Designing a minibinder against USSDB7A

The target is USSDB7A, a cytoplasmic protein from Gammaproteobacteria, or possibly one domain of it. The binding site consists mainly of beta strands, with hydrophobic and aromatic side chains among polar ones. The binder is a helical protein of 63 residues. All structures and binding effects described here are computed, not measured.

Target sequence: MAIYIEYDGIEGDVTADGYAKHFAVEDFSFGVGRAISMESGNMANRESTRPSLSEVVVTKELDKSSASLFSQSVTGTKGTTVKIKFVRTGEKKIEKYLELELKNVLVSSYSVTANSEGMPTESLSLSYTEVLVSHFVFDGANANGTPYRHAYSLEKGKSV

Starting binder: SNFMEDFSRLFEEMRREVEENEGEDPEAAFELMMSFVNIVAKGKSDDEILRGAAELLRAWRAR

Folding the sequences together gives this model.
Amino acid sequence: MAIYIEYDGIEGDVTADGYAKHFAVEDFSFGVGRAISMESGNMANRESTRPSLSEVVVTKELDKSSASLFSQSVTGTKGTTVKIKFVRTGEKKIEKYLELELKNVLVSSYSVTANSEGMPTESLSLSYTEVLVSHFVFDGANANGTPYRHAYSLEKGKSV
Amino acid sequence: SNFMEDFSRLFEEMRREVEENEGEDPEAAFELMMSFVNIVAKGKSDDEILRGAAELLRAWRAR
């Protein structure tokens, strides 16, 4: 199983058929939750803060996308489209079984971690305003498959 | 044979639950959807993904 990212305007090193110029990630995570105020002496003020856990966090090895991703984390102010593709090896081809399409993506953090044993890894956080979740069912006669889709807008707090 | 068949069934169950609940509790519906995605993303084998997704849906329905 592999996770490939198509980041609009940023090219990585993936050469797999159908996924050229994607970059590969080692880990993907998304946390869901909220922070609740722990201020003493004010039980009526236990309201949650807006969840920051809607951001996507990925880790990857350095590749040719790294400089552009770092630049986006420092200077990027215009959102772009990012597609995160979950793939597996099928009998004859790489099969995509899940795709996330994130809208208006900004790189909200970027870090690099290295140790003496291996290649440096980088971690980045992606903020977004909308997410589209798609699953693809491949028909032997239909090369494109038929996606099941659900889209959600964080900005509007509802399906779109 | 059949990661794709089992996954498709579980995805459709998740999609249905999200649609049925998003009108009344849109934050919970979003949490279900993204919890499902997170289980898929963290799974290291076909079995982990399928088991994790099924367990999530079972826990959701038992609420």
């Amino acid at each position: 199983m592999a996770i490939y990212i198509e980041y609009d305007g940023i090219e990585g090193d993936v050469t797999a058929d159908g996924y050229a110029k994607h970059f590969a990630v080692e880990d993907f995570s998304f946390g869901v939750g909220r922070a609740i105020s722990m201020e003493s002496g004010n039980m009526a003020n236990r309201e949650s803060t807006r969840p920051s856990l809607s951001e996507v966090v990925v880790t990857k090895e350095l590749d040719k996308s790294s400089a552009s991703l770092f630049s986006q984390s420092v200077t990027g102010t215009k959102g772009t489209t990012v597609k995160i593709k979950f793939v597996r090896t099928g009998e004859k081809k790489i099969e995509k079984y899940l795709e996330l399409e994130l809208k208006n993506v900004l790189v909200s953090s970027y870090s690099v971690t290295a140790n003496s044993e291996g290649m440096p890894t980088e971690s980045l956080s992606l903020s977004y305003t909308e997410v589209l979740v798609s699953h693809f069912v491949f028909d032997g006669a239909n090369a494109n498959g038929t996606p099941y889709r659900h889209a959600y807008s964080l900005e509007k707090g509802k399906s779109v | 044979s059949n990661f794709m068949e089992d996954f498709s069934r579980l995805f459709e169950e998740m999609r249905r639950e999200v649609e049925e609940n998003e009108g009344e509790d849109p934050e919970a519906a979003f949490e279900l959807m993204m919890s499902f995605v997170n289980i898929v993303a963290k799974g290291k084998s076909d079995d982990e993904i399928l088991r994790g997704a099924a367990e999530l849906l079972r826990a959701w329905r038992a609420r």

Each variant is built on the current lead, initially the starting binder, and its changes are kept only if it fares better.

How does putting alanine in place of Met4, methionine in place of Phe30 and glutamine in place of Met33 change affinity? It probably lowers it. In helix 1, Ala4 loses methionine's contact with target Tyr97. In helix 2, Met30 trades target Phe30 and Leu154 for Val32 and Leu53, while Gln33 only grazes target Val133 and His150, where methionine packed. Thinner hydrophobic packing is a plausible cause.

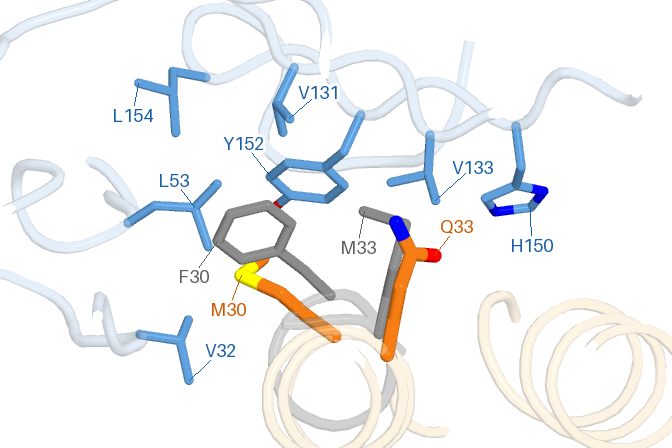
Methionine replacing Phe30 and glutamine replacing Met33 near target Val133 and Tyr152, with old side chains gray, new ones orange and target residues blue. Here and below, any dashes link polar atoms that lie close in one sampled model; some don't hold up in repeat predictions, and the text doesn't count them.

Is the variant with arginine in place of Phe3 and tyrosine in place of Phe30 worse at binding than the current lead? Yes, it is predicted to be worse. Phe3, in helix 1, rests against target Met1, Arg88 and Tyr97, whereas arginine, perhaps repelled by Arg88, finds no stable partner. Tyr30 adds a hydrogen bond to target Tyr128, but the binder shifts and loses other helix 1 contacts.

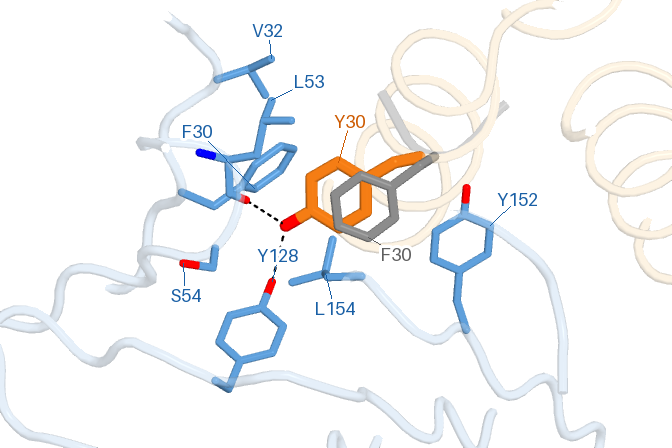
Tyrosine replacing Phe30, near target Tyr128, Tyr152 and Leu154.

Relative to the current lead, does leucine in place of Phe3, with isoleucine in place of Glu27, make a tighter or a looser binder? Much looser, by prediction. Phe3's aromatic ring is gone, as is a helix 2 glutamate that only brushed target Tyr152. The variant cannot be placed reliably on the target, so its contacts offer no explanation.

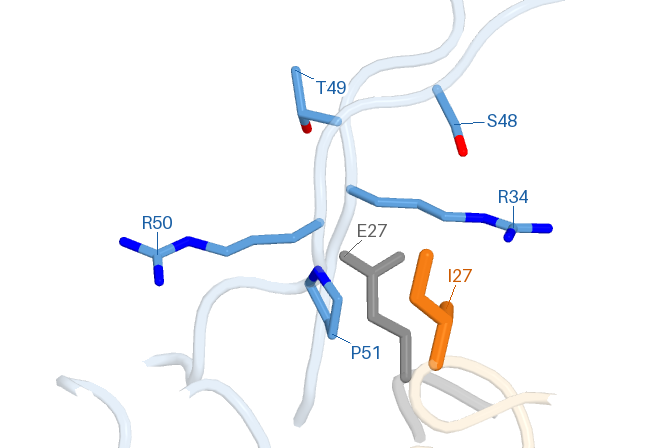
Isoleucine replacing Glu27, near target Arg34, Arg50 and Pro51.

What do methionine in place of Phe11 and serine in place of Glu22, both in helix 1, do to affinity? They probably reduce it. Phe11 spans target Leu98, Val133, Ser134, His135 and Tyr148, but methionine reaches only Leu98 and His135, suggesting that a broad ring fits better. The short Ser22 also loses glutamate's hydrogen bond to target Ser159.

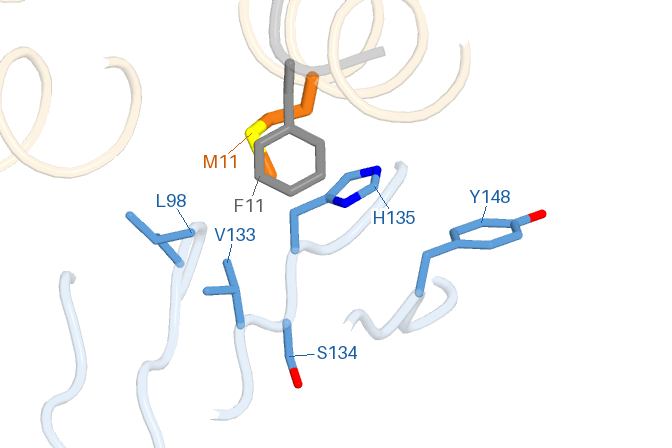
Methionine replacing Phe11, near target Leu98, Val133 and His135.

Does the variant with tyrosine in place of Met4 and serine in place of Gly43 bind worse than the current lead? No, it is predicted to bind better, and both changes are kept. Where methionine met only target Tyr97, tyrosine lies against Arg88, Glu95, Phe136, Val137 and Phe138 and hydrogen bonds to Glu95. A ring with a polar tip seems to suit this mixed patch. Ser43, in a loop, merely skims target Met1.

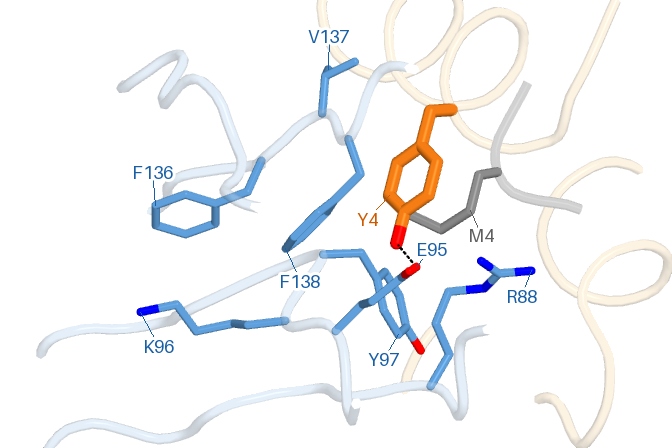
Tyrosine replacing Met4, near target Arg88, Glu95 and Phe138.

With asparagine in place of Val18 and isoleucine in place of Val37, is binding tighter or looser? Far looser in the prediction. Val18, in helix 1, packed against target His150, and Val37, in helix 2, sat among target Phe28, Phe86, Leu100 and Val133. Isoleucine may crowd that hollow, or asparagine may be too polar, but no dependable pose emerges to tell.

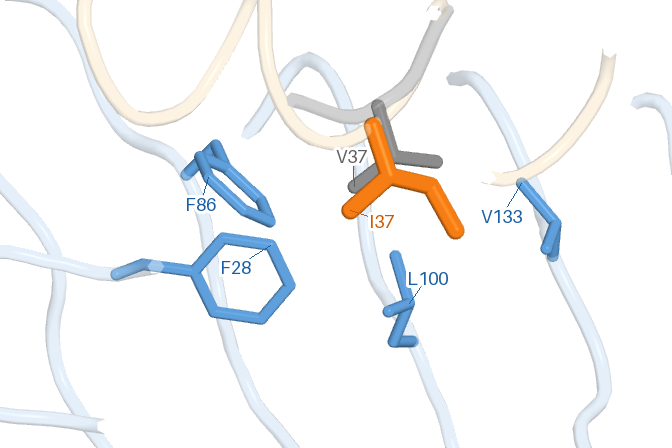
Isoleucine replacing Val37, overlaid on the earlier pose beside target Phe28, Phe86, Leu100 and Val133.

How does affinity respond to serine in place of Pro26, tyrosine in place of Glu31 and glutamine in place of Met34, all in helix 2? It probably rises, and this variant becomes the current lead. Ser26 loses a backbone hydrogen bond to target Tyr152, position 31 still has no steady partner, and Gln34 meets target Phe30 as methionine did. The binder's Met33 and Val37 now also reach that ring, which may help, though the cause is unclear.

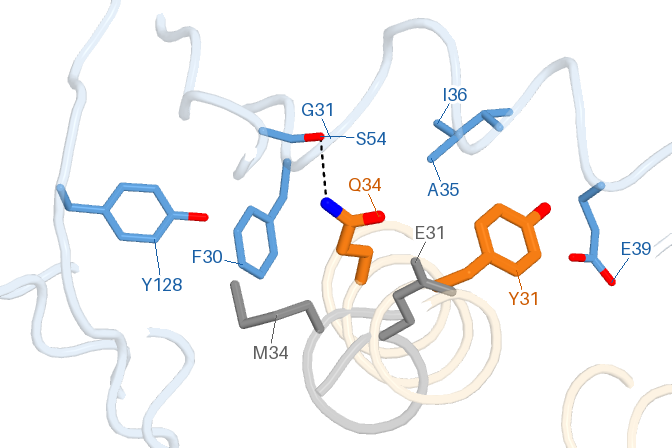
Glutamine replacing Met34 and tyrosine replacing Glu31, near target Phe30 and Gly31.

Is binding worse with leucine in place of Phe3, lysine in place of Glu24 and asparagine in place of Ser43? Yes, the model makes it far worse. The binder shifts, Leu3 meets target Val137 instead of Arg88 and Tyr97, and Tyr4 loses its hydrogen bonds to target Arg88 and Glu95. Positions 24 and 43 have little or no contact either way, so the missing ring is the likeliest cause.

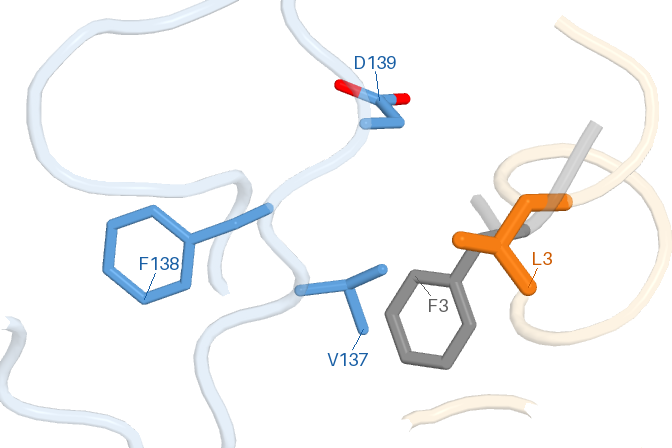
Leucine replacing Phe3 near target Val137, Phe138 and Asp139, with the earlier binder overlaid on the variant's pose.

Is the variant with proline in place of Ser26 and valine in place of Ile49 a tighter or a looser binder than the current lead? It is predicted to be tighter, and both changes carry forward. The restored proline lightly touches target Tyr152 and Gly157, which serine did not, and may steady the start of helix 2. Val49, in helix 3, keeps target Met1 but gives up Tyr97. Elsewhere, Glu12 gains contact with target His135, and Gln34 hydrogen bonds to the backbone of target Leu53.

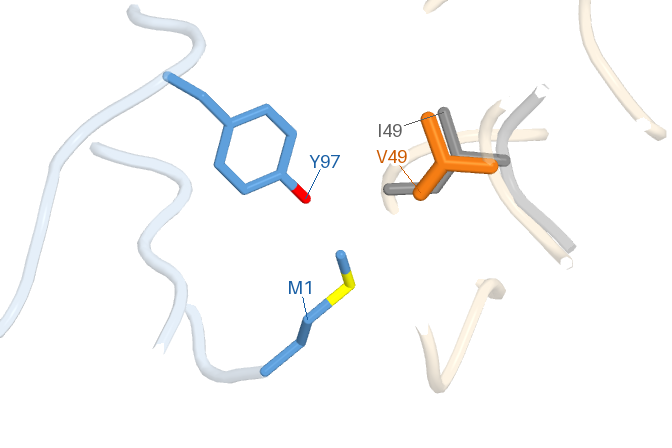
Valine replacing Ile49, near target Met1 and Tyr97.

What happens to affinity with glutamine in place of Phe3, histidine in place of Glu12 and threonine in place of Pro26? It probably falls sharply. Gln3 lets go of target Arg88 and Tyr97, and His12, in helix 1, lets go of target His135, while Thr26 keeps proline's faint contacts. The binder again shifts and Tyr4 loses its hydrogen bonds, suggesting that Phe3 holds this end in position.

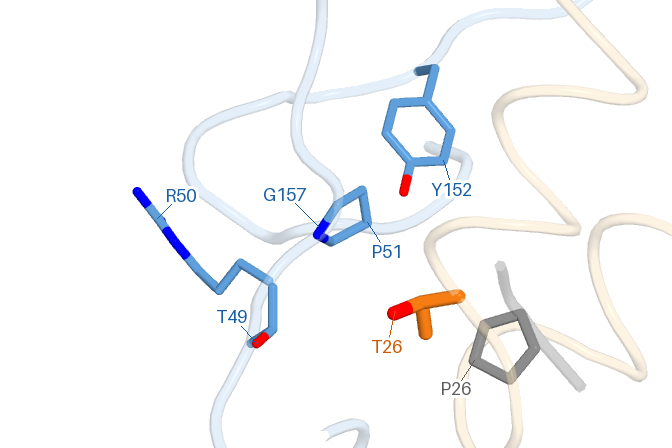
Threonine replacing Pro26, near target Tyr152 and Gly157.

Do histidine in place of Tyr4, glutamate in place of Asn38 and asparagine in place of Asp46 make a worse binder? Yes, a much worse one is expected. His4 retains the hydrogen bonds to target Arg88 and Glu95 but not tyrosine's broad packing. Glu38, in helix 2, swaps a hydrogen bond to the target's Phe30 backbone for one to Ser29. Neutral Asn46, in helix 3, loses the salt bridge to target Arg88. Any of these could contribute.

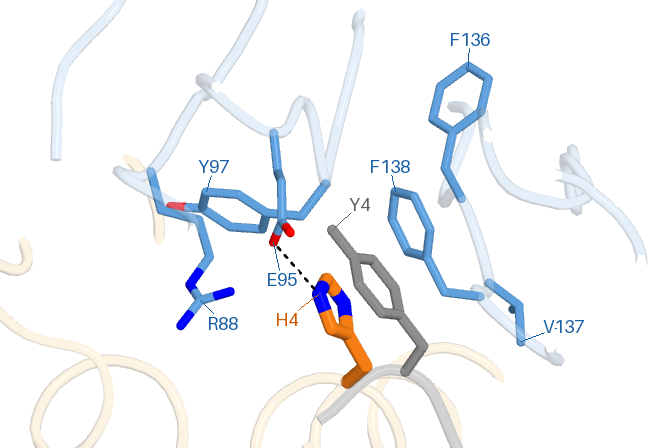
Histidine replacing Tyr4, near target Arg88, Glu95 and Phe138.

Does valine in place of Phe3, with isoleucine in place of Val49, tighten or loosen binding? It loosens predicted binding greatly. Val3 loses target Arg88 and Tyr97, Ile49 loses target Met1, and the binder slips, breaking Tyr4's hydrogen bonds. Earlier leads accommodated Ile49, which points toward valine being too small to stand in for the ring.

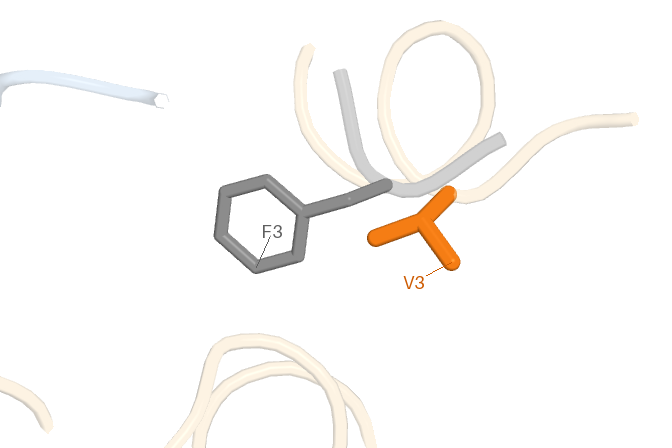
Valine replacing Phe3, with the earlier binder overlaid on the variant's pose and no target residue near enough to draw.

How do glutamine in place of Glu12, aspartate in place of Glu22 and phenylalanine in place of Ala41 affect affinity? They probably lower it greatly. Gln12 moves from target His135 to Tyr148, and Asp22 still hydrogen bonds to target Ser159. In helix 2, Phe41 adds target Ile3, Asp27 and Phe86 to alanine's contact with Phe28. Yet Tyr4, Phe7 and Phe11 each lose an interaction, so the bulky ring may wedge the binder away.

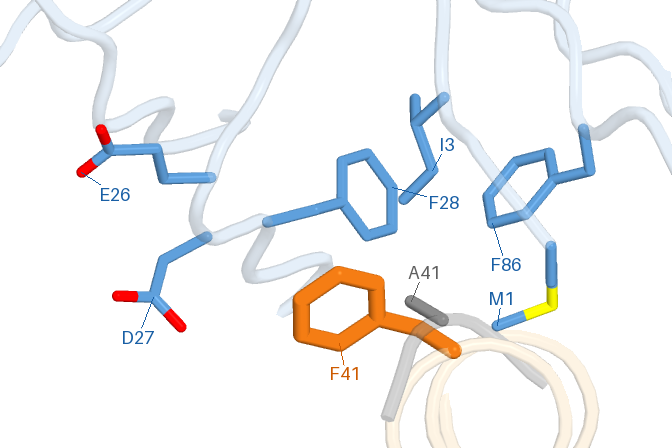
Phenylalanine replacing Ala41, near target Ile3, Phe28 and Phe86.

Is the variant with aspartate in place of Arg15 and phenylalanine in place of Asp46 worse than the current lead? Yes, its computed binding is weaker. Asp15, in helix 1, keeps contact with target His150 and adds a hydrogen bond. Phe46 packs against target Met1, Arg88 and Tyr97 but cannot form aspartate's salt bridge, and Phe3 and Tyr4 each lose an interaction with target Arg88. That arginine seems better served by an acid.

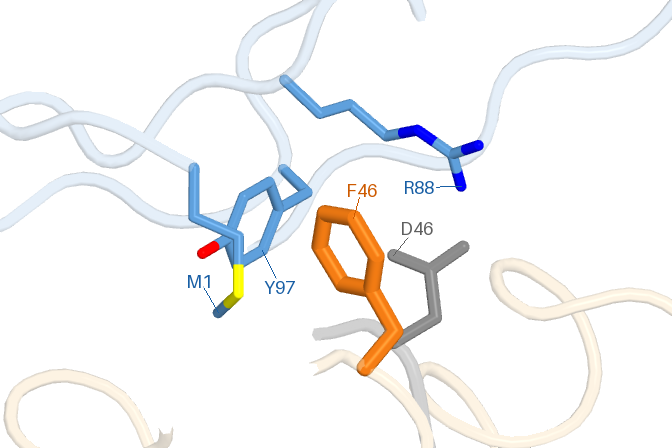
Phenylalanine replacing Asp46, near target Met1, Arg88 and Tyr97.

Is binding tighter or looser with phenylalanine in place of Tyr4 and aspartate in place of Ser43? Much looser, according to the model. Phe4 keeps most of the packing but, lacking a hydroxyl, cannot hydrogen bond to target Arg88 and Glu95. Asp43 grazes target Met1 just as serine did, though its new charge may also matter.

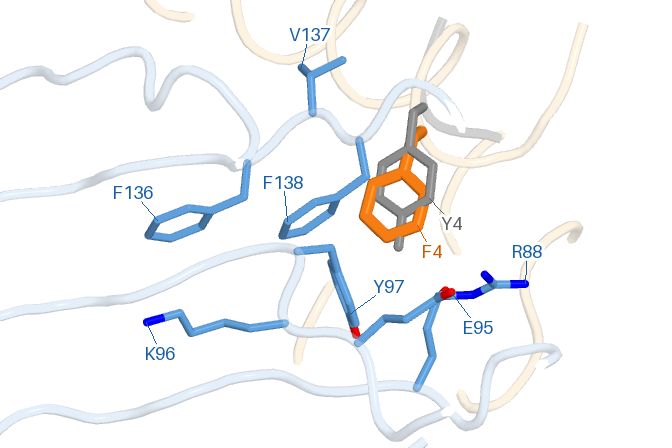
Phenylalanine replacing Tyr4, near target Arg88, Glu95 and Phe136.

How does affinity change with methionine in place of Tyr4 and glycine in place of Ser43, the two starting residues? It probably drops. Met4 touches target Glu95, Tyr97 and Phe138, covering less than tyrosine and making neither hydrogen bond, while Gly43 still brushes target Met1. The drop is smaller than in the Phe4 variant, so the missing bonds alone are unlikely to explain that larger loss.

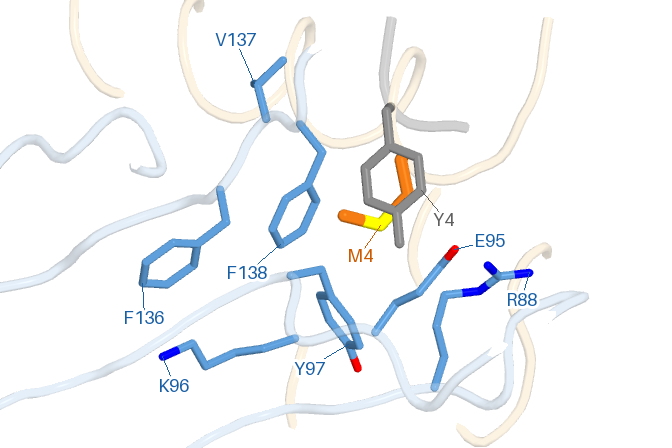
Methionine replacing Tyr4, near target Glu95, Tyr97 and Phe138.

Does arginine in place of Glu12, with lysine in place of Ser45, make binding worse? Yes, far worse in the prediction. Arg12 loses glutamate's contact with target His135, and Ser8's hydrogen bond to that histidine disappears too. Lys45, in the loop, skims target Met1 as serine did. The added positive charge may be unwelcome, but the contacts hardly account for so large an effect.

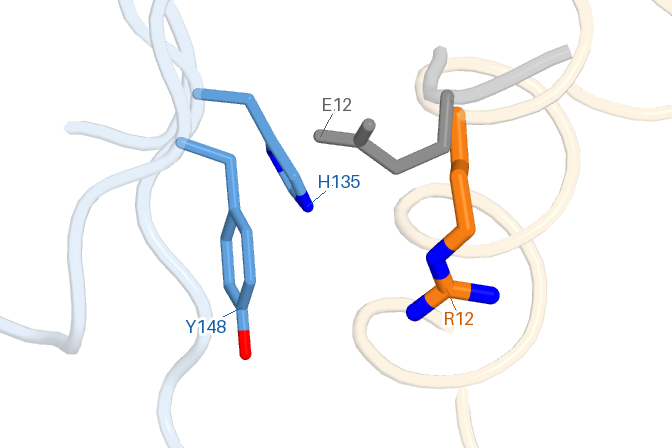
Arginine replacing Glu12, near target His135 and Tyr148.

Relative to the current lead, is the variant with tyrosine in place of Phe11, aspartate in place of Glu12 and asparagine in place of Ser45 tighter or looser? Neither; predicted affinity is about the same, and the lead stays. Tyr11 keeps most of phenylalanine's packing and hydrogen bonds to the backbone of target Val133, while Asn45 still only grazes target Met1. Asp12 loses target His135, so that contact appears dispensable, or is offset by the new bond.

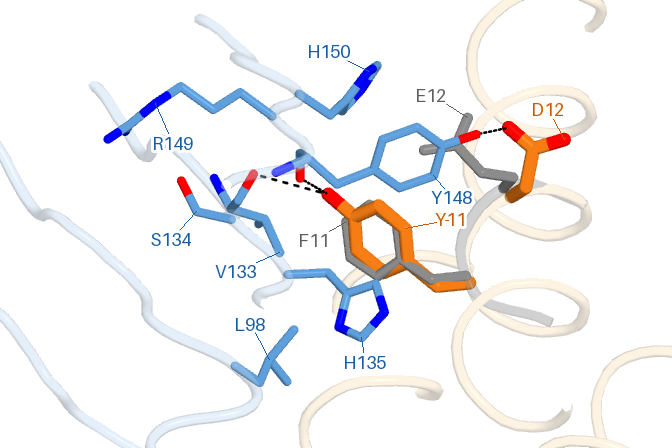
Tyrosine replacing Phe11 and aspartate replacing Glu12, near target Val133, His135 and Tyr148.

The best design overall carries Tyr4, Tyr31, Gln34, Ser43 and Val49, with the original Pro26 restored. It is predicted to bind far better than the starting binder, and its interface is modelled with confidence.

Final binder: SNFYEDFSRLFEEMRREVEENEGEDPEAAFYLMQSFVNIVAKSKSDDEVLRGAAELLRAWRAR

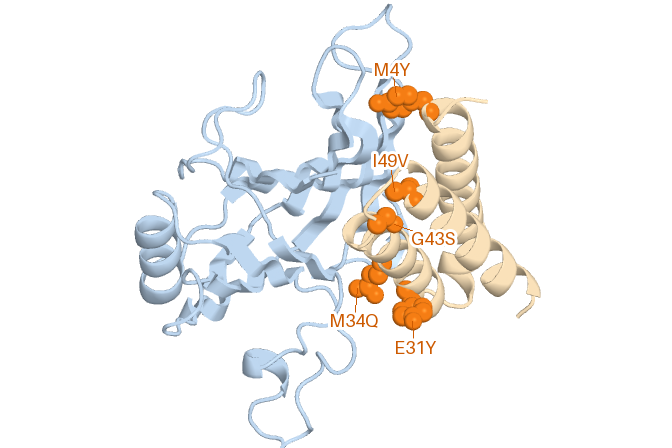
The whole final complex, with the target pale blue, the binder pale orange and side chains that differ from the start as orange spheres.

For this target, the predictions favor an aromatic face on helix 1: phenylalanine at position 3 against target Arg88 and Tyr97, tyrosine at 4 for both packing and hydrogen bonds to target Arg88 and Glu95, and phenylalanine or tyrosine at 11 over target Leu98, Val133 and His135. Phe7 and Ser8, never varied, support this face. On helix 2, they favor Phe30 and Met33 against target Tyr152, compact Val37 and Ala41 beside target Phe28, and Asn38 bonded to the target's backbone. On helix 3, they favor an acid at 46 to pair with target Arg88.

The predictions argue against nonaromatic residues at 3, bulk at 37 or 41, neutral residues at 46, and added positive charge at 12 and 45. Because every variant combines changes, these preferences remain inferences, with Phe3 and Tyr4 the best supported.